User: How can a binder cover exposed hydrophobic side chains while accommodating the charges and backbone groups around them? My target is a CheW-like domain-containing protein from Cyanobacteriota.

Target: MLLLLFHLGDERYAIDGTKVVEIIPQVLLRKLYQAPKYVAGVFNYRSKIVPAIDLCYLIGEYPCRHCLSTRIIIVNYPMPDGTTRYLGLMAERVTDTLYKSEEEWMSTEVSSEVAAYFGEMIPEKDGMIQRLRVDKLLSDAQRSWLLPENRSQ

Starting minibinder: SENFDYENPDLKEDPVEFLDLVEDYADDEELITNVVRSTFKLYSEYRKAAKKRGNKKIAKKLKKQMKKIKKKYGKYLTEEDLKELN

A model of the two together, with the target as the first chain:
């Protein structure tokens, strides 16, 4: 599987590269005042207003650092009606891809809402990589707030 | 925001490696152009902030990174973009 690699703090993470539309540098986000703290803001992408989430905040409850390697990963996010919506994922050190055979992946049997987006652990030369399930990143409440059905994108 | 973390080692990253990754994902020239120009502008804004705060070492490194972008991806940059190297 092709994986896109990034960091949230000192920890390495990956997502399925087939979910990635594009990777852009951090851009000037228009803040959504009164939005939940994991919401980084909105930005214009291909003439659509796309929300961005701060993965450091979503997973670790601290903001991403605003460094040059902090970028926005644009993904196709699956909706309950079978359509997809653009979603921006802000993450740190978004610089590399990795091909890994799924035979090397280590399952975790964690079944809590806190760990819903955690996938397999992937052993690497310099440590473990935590896979994230893109389709599990948002709870139903978070998705409804961030990606409303009125198609305002 | 222009809040830099001047102690963050992410300045070791090579912007050309990032742009090579983007080129592998992008499917048209307009997207590649927009990302190259935005990246160059972002490096320029970080450089200006470093100069304003007196961080000459960081400002010099950022200029070198901007020159690397110009060398490989300069065909996507305008004359106005390149004035940022001054």
């Amino acid at each position: 599987m092709l994986l896109l690699l990034f960091h949230l703090g000192d920890e390495r993470y990956a997502i399925d590269g087939t979910k990635v539309v594009e990777i852009i540098p951090q851009v000037l986000l228009r803040k959504l005042y009164q939005a939940p703290k994991y919401v980084a803001g909105v930005f214009n992408y291909r003439s659509k207003i796309v929300p961005a989430i701060d993965l450091c905040y979503l997973i670790g409850e601290y903001p991403c650092r605003h460094c040059l390697s902090t970028r926005i990963i644009i993904v196709n996010y699956p909706m309950p009606d079978g359509t997809t919506r653009y979603l921006g994922l802000m993450a740190e050190r978004v610089t590399d891809t990795l091909y890994k055979s799924e035979e090397e992946w280590m399952s975790t049997e964690v079944s809590s809402e806190v760990a819903a987006y955690f996938g397999e652990m992937i052993p690497e030369k310099d440590g473990m990589i935590q896979r994230l399930r893109v389709d599990k990143l948002l709870s139903d409440a978070q998705r409804s707030w961030l990606l409303p059905e009125n198609r305002s994108q | 925001s222009e809040n830099f973390d001047y102690e963050n080692p992410d300045l070791k990253e090579d912007p050309v490696e990032f742009l090579d990754l983007v080129e592998d994902y992008a499917d048209d020239e307009e997207l590649i152009t927009n990302v190259v120009r935005s990246t160059f502008k972002l490096y320029s804004e970080y450089r200006k902030a470093a100069k304003k705060r007196g961080n000459k070492k960081i400002a010099k490194k950022l200029k070198k990174q901007m020159k690397k972008i110009k060398k490989k991806y300069g065909k996507y940059l305008t004359e106005e973009d390149l004035k940022e190297l001054n």

Reply: The binder meets that mixed surface of strands and loops with its N-terminal loop and two helices. All structures and binding outcomes here are computed, not measured. Each mutant is compared with the working design, the best so far.

User: Binder D24, in helix 1, and A26, just beyond, make no steady target contact. Should I expect D24K+A26N to leave binding intact, or change it?

Reply: Change it, for the better, by prediction. K24 grazes target T97 and N26 grazes target V21 and E22, while binder D27 loses its salt bridge to target R46. These contacts hardly explain the gain. Both replacements enter the working design.

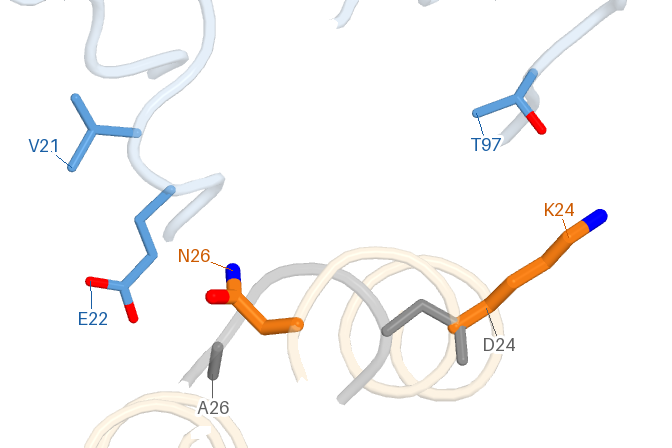
D24K+A26N near target V21, E22 and T97, with old side chains gray, new ones orange and target residues blue. Throughout, dashed lines are the polar contacts of just the one model drawn; the discussion ignores those that don't recur across predictions.

User: The backbone of binder loop residue N3 hydrogen-bonds to target H66, and E17 in helix 1 brushes target T95. Does N3D+E17G weaken or strengthen the grip?

Reply: It weakens the predicted grip. D3 forms a salt bridge with target K31, G17 makes no steady contact, and binder P9 loses its backbone bond to target L68. The loop may shift, or glycine may loosen the helix.

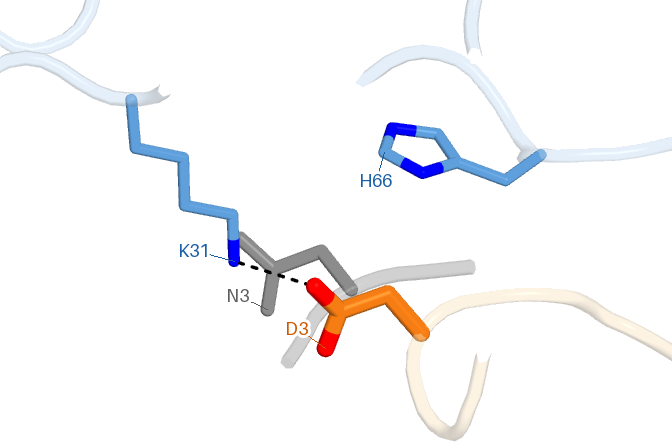
N3D beside target K31 and H66.

User: Binder loop residue E13 rests against target S69 and T95 and pairs with target R71. True or false: E13R changes binding very little.

Reply: False; predicted binding deteriorates sharply, and no reliable bound arrangement emerges. Reversing the charge beside a target arginine probably turns attraction into repulsion.

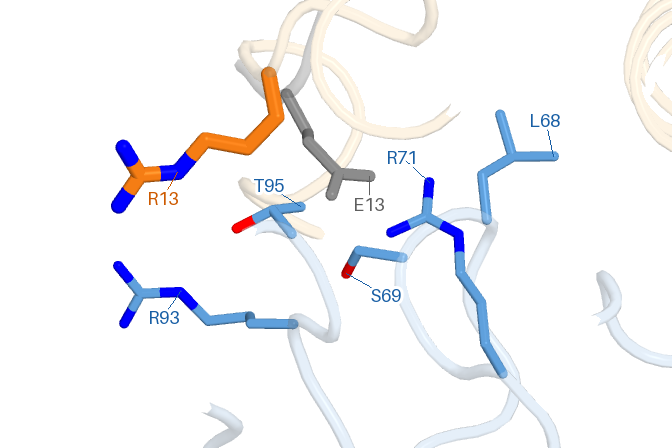
E13R laid onto the earlier pose, near target S69, R71, R93 and T95.

User: Binder Y46, in helix 2, hydrogen-bonds to the target's H66 backbone and lies against its L68. Is Y46K's binding stronger or weaker?

Reply: Far weaker in the prediction, which cannot place the binder confidently. Lysine presumably cannot reproduce the ring's packing and the hydroxyl's position.

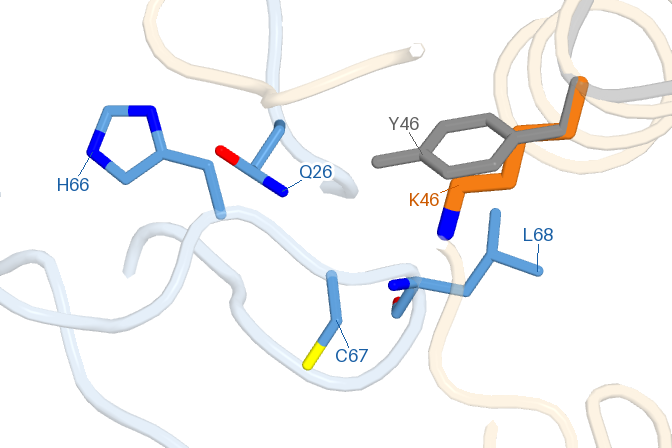
Y46K laid onto the earlier pose, near target H66, C67 and L68.

User: Binder loop residue D5 bonds backbone to backbone with target H66. Should I expect D5S to leave binding intact?

Reply: No, expect a large change for the worse, with no dependable modelled pose. Serine keeps the same backbone groups, so that bond alone doesn't explain it.

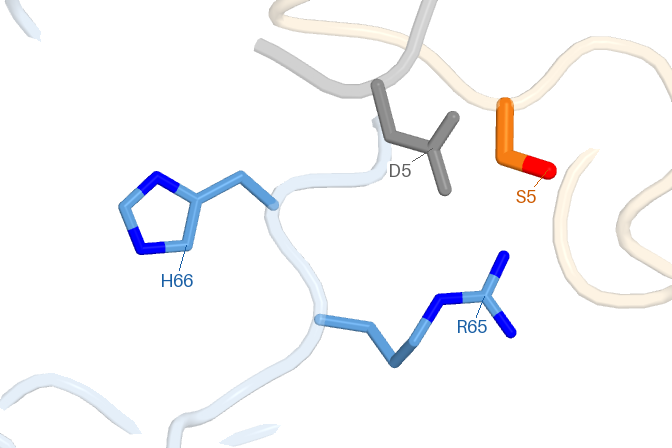
D5S laid onto the earlier pose, near target R65 and H66.

User: Binder loop residue D10 touches target C67 and hydrogen-bonds to target S69; L62 in helix 3 skims target L68. Does D10W+L62M weaken or strengthen the grip?

Reply: It weakens the computed grip, and the binder sits differently. W10 lies against target C67 and L68, while M62 has no steady contact. Losing the hydrogen bond may matter, though neither replacement is isolated.

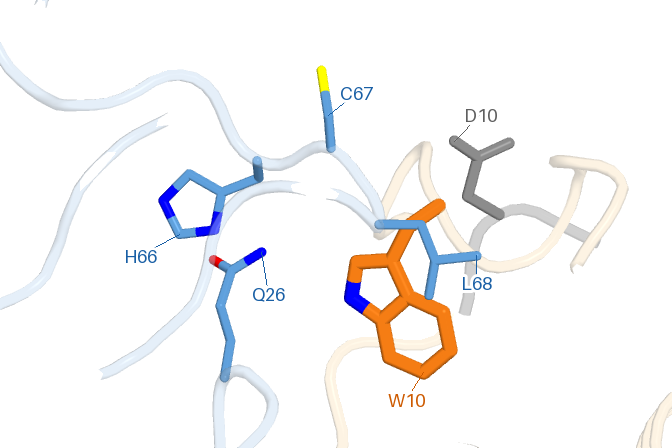
D10W near target C67 and L68, with the old binder laid onto the new pose.

User: Binder Y25, in helix 1, touches target G17 and V20 and hydrogen-bonds to that glycine's backbone. True or false: Y25F changes binding very little.

Reply: False; predicted binding improves greatly. F25 nestles among target L4, G17, V20, I23 and T97. Binder L21 also reaches target L4, and binder K24 hydrogen-bonds to target T97. Without its hydroxyl, the ring likely settles more fully into this largely nonpolar patch. The working design takes F25.

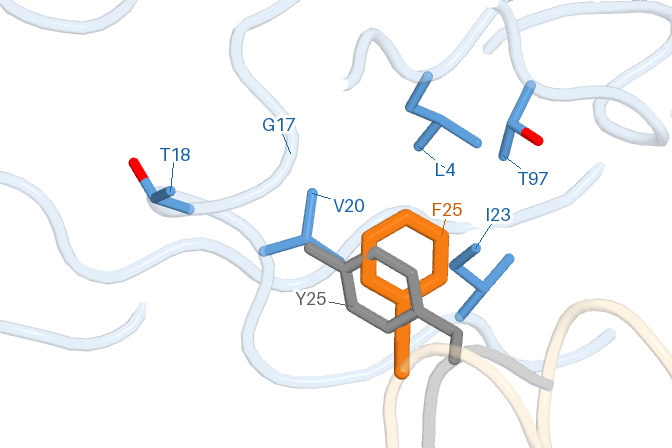
Y25F among target L4, G17, V20, I23 and T97.

User: Binder loop residue N8 only grazes target C67. Pick the word for N8L's binding: stronger or weaker?

Reply: Much weaker, as modelled. L8 has no steady contact, and binder F4, D5 and P9 lose contacts with target Q26, H66 and L68, respectively. Asparagine may hold the loop in shape for its neighbours.

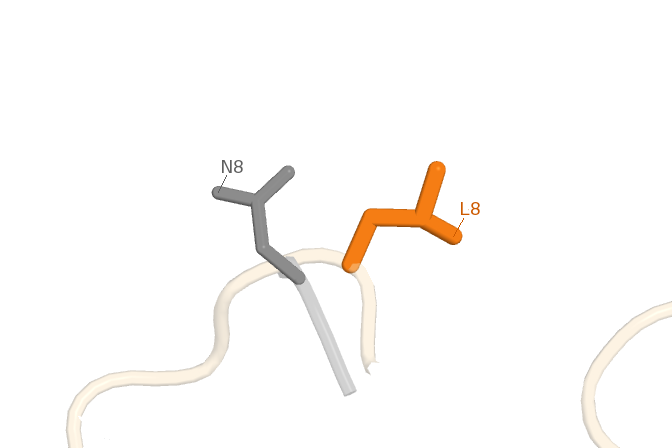
N8L, with no target residue close enough to draw.

User: Binder V22, in helix 1, brushes target I23; L31, in helix 2, leans on target E22 and R46. Should I expect V22Y+L31A to preserve binding, or change it?

Reply: Change it, much for the worse, by prediction. Y22 touches target I23 and hydrogen-bonds to target E22, which A31 scarcely reaches. Binder F18, K24 and Y46 each lose a contact. Added bulk, lost leucine packing or both could be responsible.

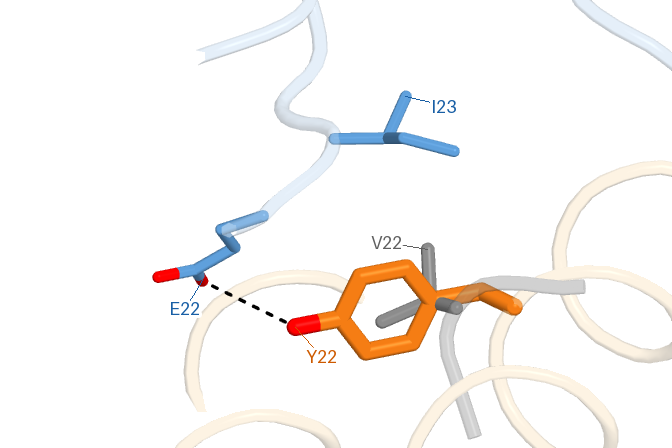
V22Y beside target E22 and I23.

User: In the binder's loop, N3 bonds to target H66, F4 touches target Q26, and both meet target L28. Does N3I+F4N weaken or strengthen the grip?

Reply: It weakens the modelled grip. I3 keeps the backbone bond, but N4 only skims target Q26 and H66. Neither now covers target L28, a plausible cost.

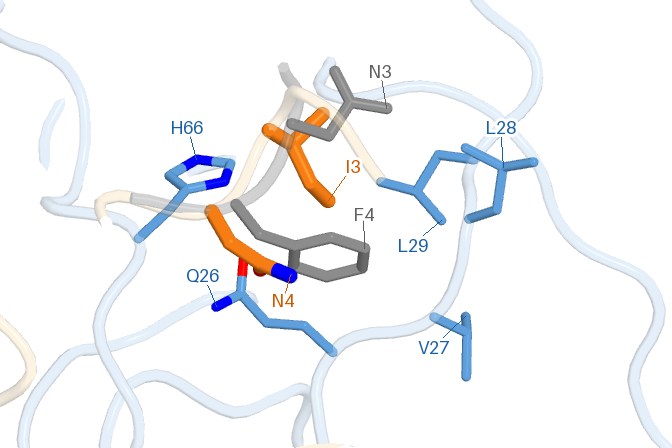
N3I+F4N near target Q26, L28 and H66.

User: Binder F18, in helix 1, spans target I23, I24, P25 and R71. True or false: F18L changes binding very little.

Reply: False; computed binding deteriorates badly. Of those partners, L18 retains only R71. Leucine is hydrophobic too, but seems too small to cover the ring's footprint.

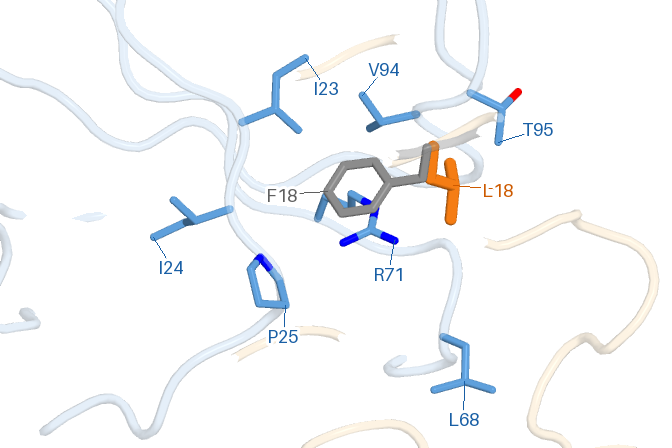
F18L beside target I23, I24, P25 and R71.

User: Back to binder N8 and its light touch on target C67: is N8E's binding stronger or weaker?

Reply: Far weaker, by prediction. E8 makes no steady contact, and the backbone bonds from binder D5 and P9 to target H66 and L68 disappear. Both leucine and glutamate disturb neighbouring contacts, suggesting that asparagine shapes the loop.

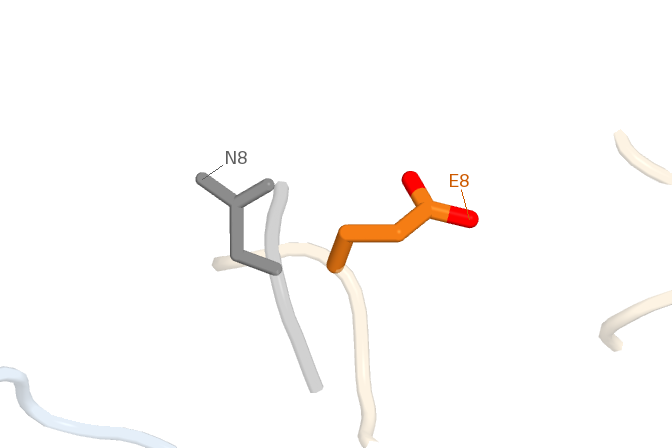
N8E, with no target residue within drawing distance.

User: Binder E13 now touches target S69, R93 and T95 and pairs with its R71; S38, in helix 2, grazes target P25. Should I expect E13R+S38F to leave binding intact?

Reply: No, predicted binding falls steeply, with no trustworthy pose. E13R alone does likewise in the earlier mutant, so S38F's effect is unknown.

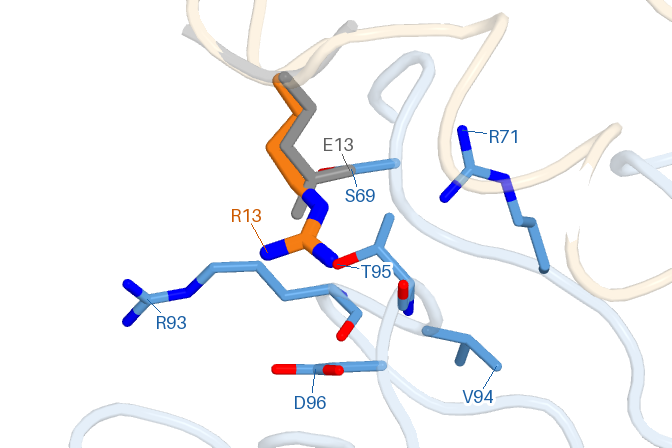
E13R laid onto the earlier pose, near target R71, R93 and T95.

User: Binder N3 touches target L28, and its backbone bonds to target H66. Does N3T weaken or strengthen the grip?

Reply: Neither; the predicted grip is essentially unchanged. T3 merely brushes target H66, so those contacts appear dispensable. The working design keeps N3.

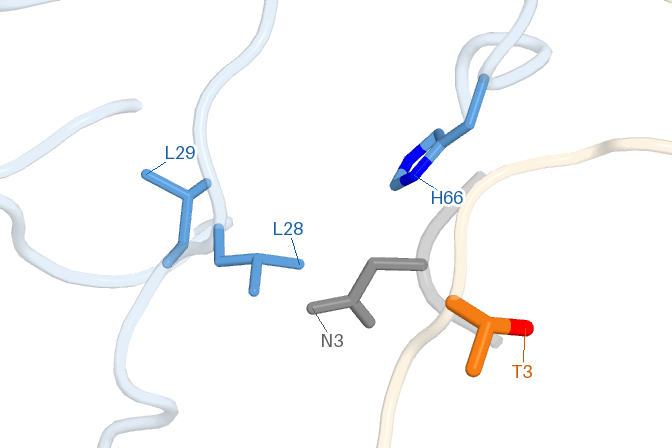
N3T near target L28, L29 and H66.

User: Binder V22 still skims target I23, and binder L31 rests on target E22 and R46. True or false: V22S+L31H changes binding very little.

Reply: False; modelled binding improves. Hydrogen bonds link S22 to the target's I23 backbone, H31 to target R46, and binder N26 to target E22. Polar partners probably suit this strand and its charged surroundings, though the credit cannot be divided. Both replacements join the working design.

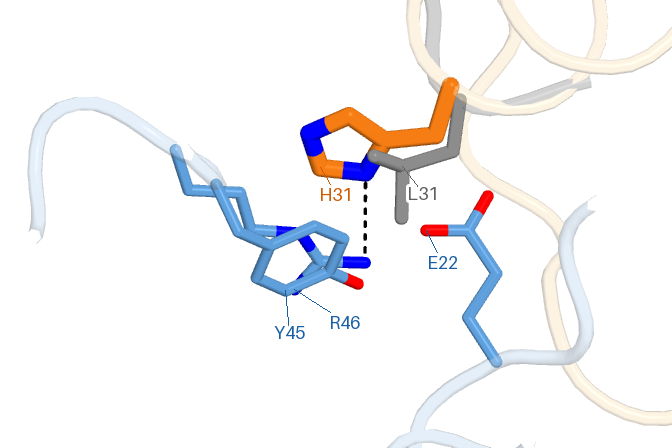
L31H beside target E22, Y45 and R46.

User: Binder H31 lies against target R46 and hydrogen-bonds to it. Pick the word for H31D's binding: stronger or weaker?

Reply: Much weaker, as computed. D31 forms a salt bridge with target R46 but sits close to target E22. Repulsion between the acids likely outweighs the new pairing.

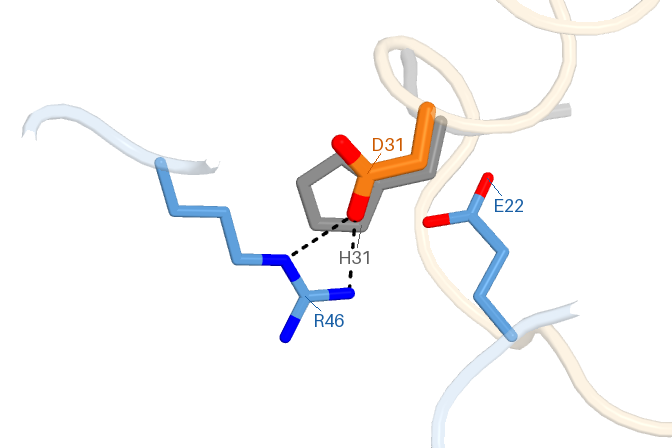
H31D beside target E22 and R46.

User: Binder E2, in the loop, and S38 lightly touch target H66 and P25, respectively. Should I expect E2R+S38A to preserve binding, or change it?

Reply: Change it, greatly for the worse, in the prediction. R2 has no steady contact, A38 meets target L28, and binder L21 leaves target V94. These shifts don't explain so large a loss.

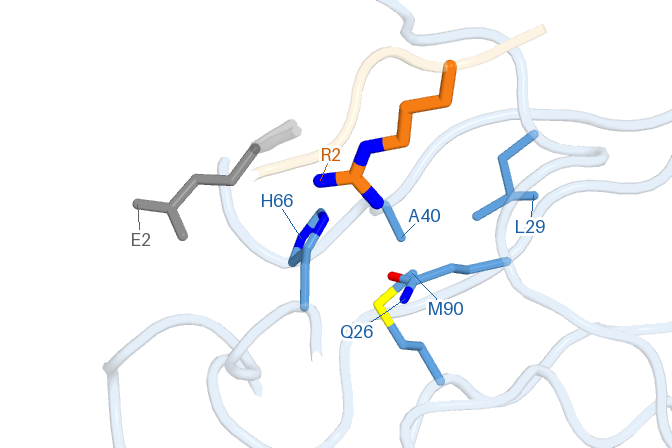
E2R near target Q26, L29 and H66, with the old binder laid onto the new pose.

User: Binder F25 covers target L4, G17, V20, I23 and T97; V35, in helix 2, touches target E22. Does F25W+V35R weaken or strengthen the grip?

Reply: Neither; the predicted grip is about equal. W25 keeps those partners and hydrogen-bonds to the target's G17 backbone. R35 forms a salt bridge with target E22 and touches target I24, but binder L21 loses target L4, I23 and V94. Gains and losses may cancel, and neither replacement is kept.

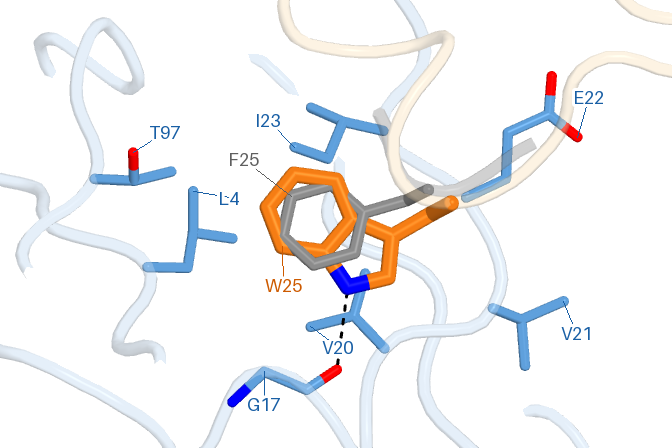
F25W among target L4, G17, V20, I23 and T97.

User: Which design comes out best overall?

Reply: The one carrying V22S+D24K+Y25F+A26N+L31H, which has a confidently modelled interface and is predicted to bind far better than the start.

Final design: SENFDYENPDLKEDPVEFLDLSEKFNDDEEHITNVVRSTFKLYSEYRKAAKKRGNKKIAKKLKKQMKKIKKKYGKYLTEEDLKELN

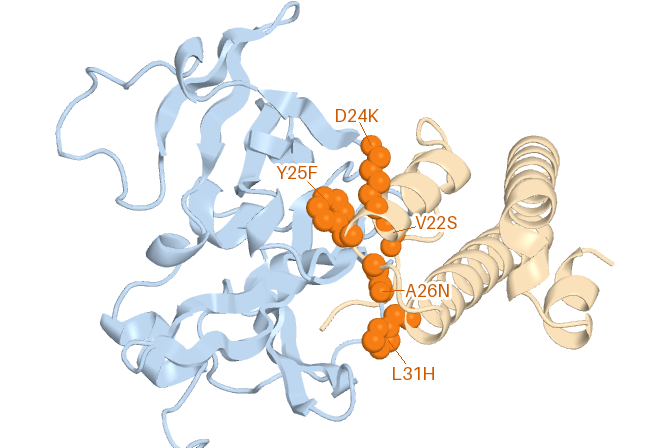
The final complex, with the target pale blue, the binder pale orange and changed side chains as orange spheres.

User: What does this target want from a binder?

Reply: The predictions favor a hydrophobic helix face around target I23, formed by binder F18, L21 and F25. Phenylalanine does much better than leucine at 18 or tyrosine at 25. Alongside, they favor the polar pair S22 and H31, facing the target's I23 backbone and its R46.

They also favor keeping the binder loop that follows target H66 to S69, including D5, N8, P9 and D10, with Y46 supporting from helix 2 and acidic E13 near target R71 and R93. They argue against arginine at binder position 13, lysine at 46, aspartate at 31, and assuming that a loop residue is free to change because its side chain makes little contact.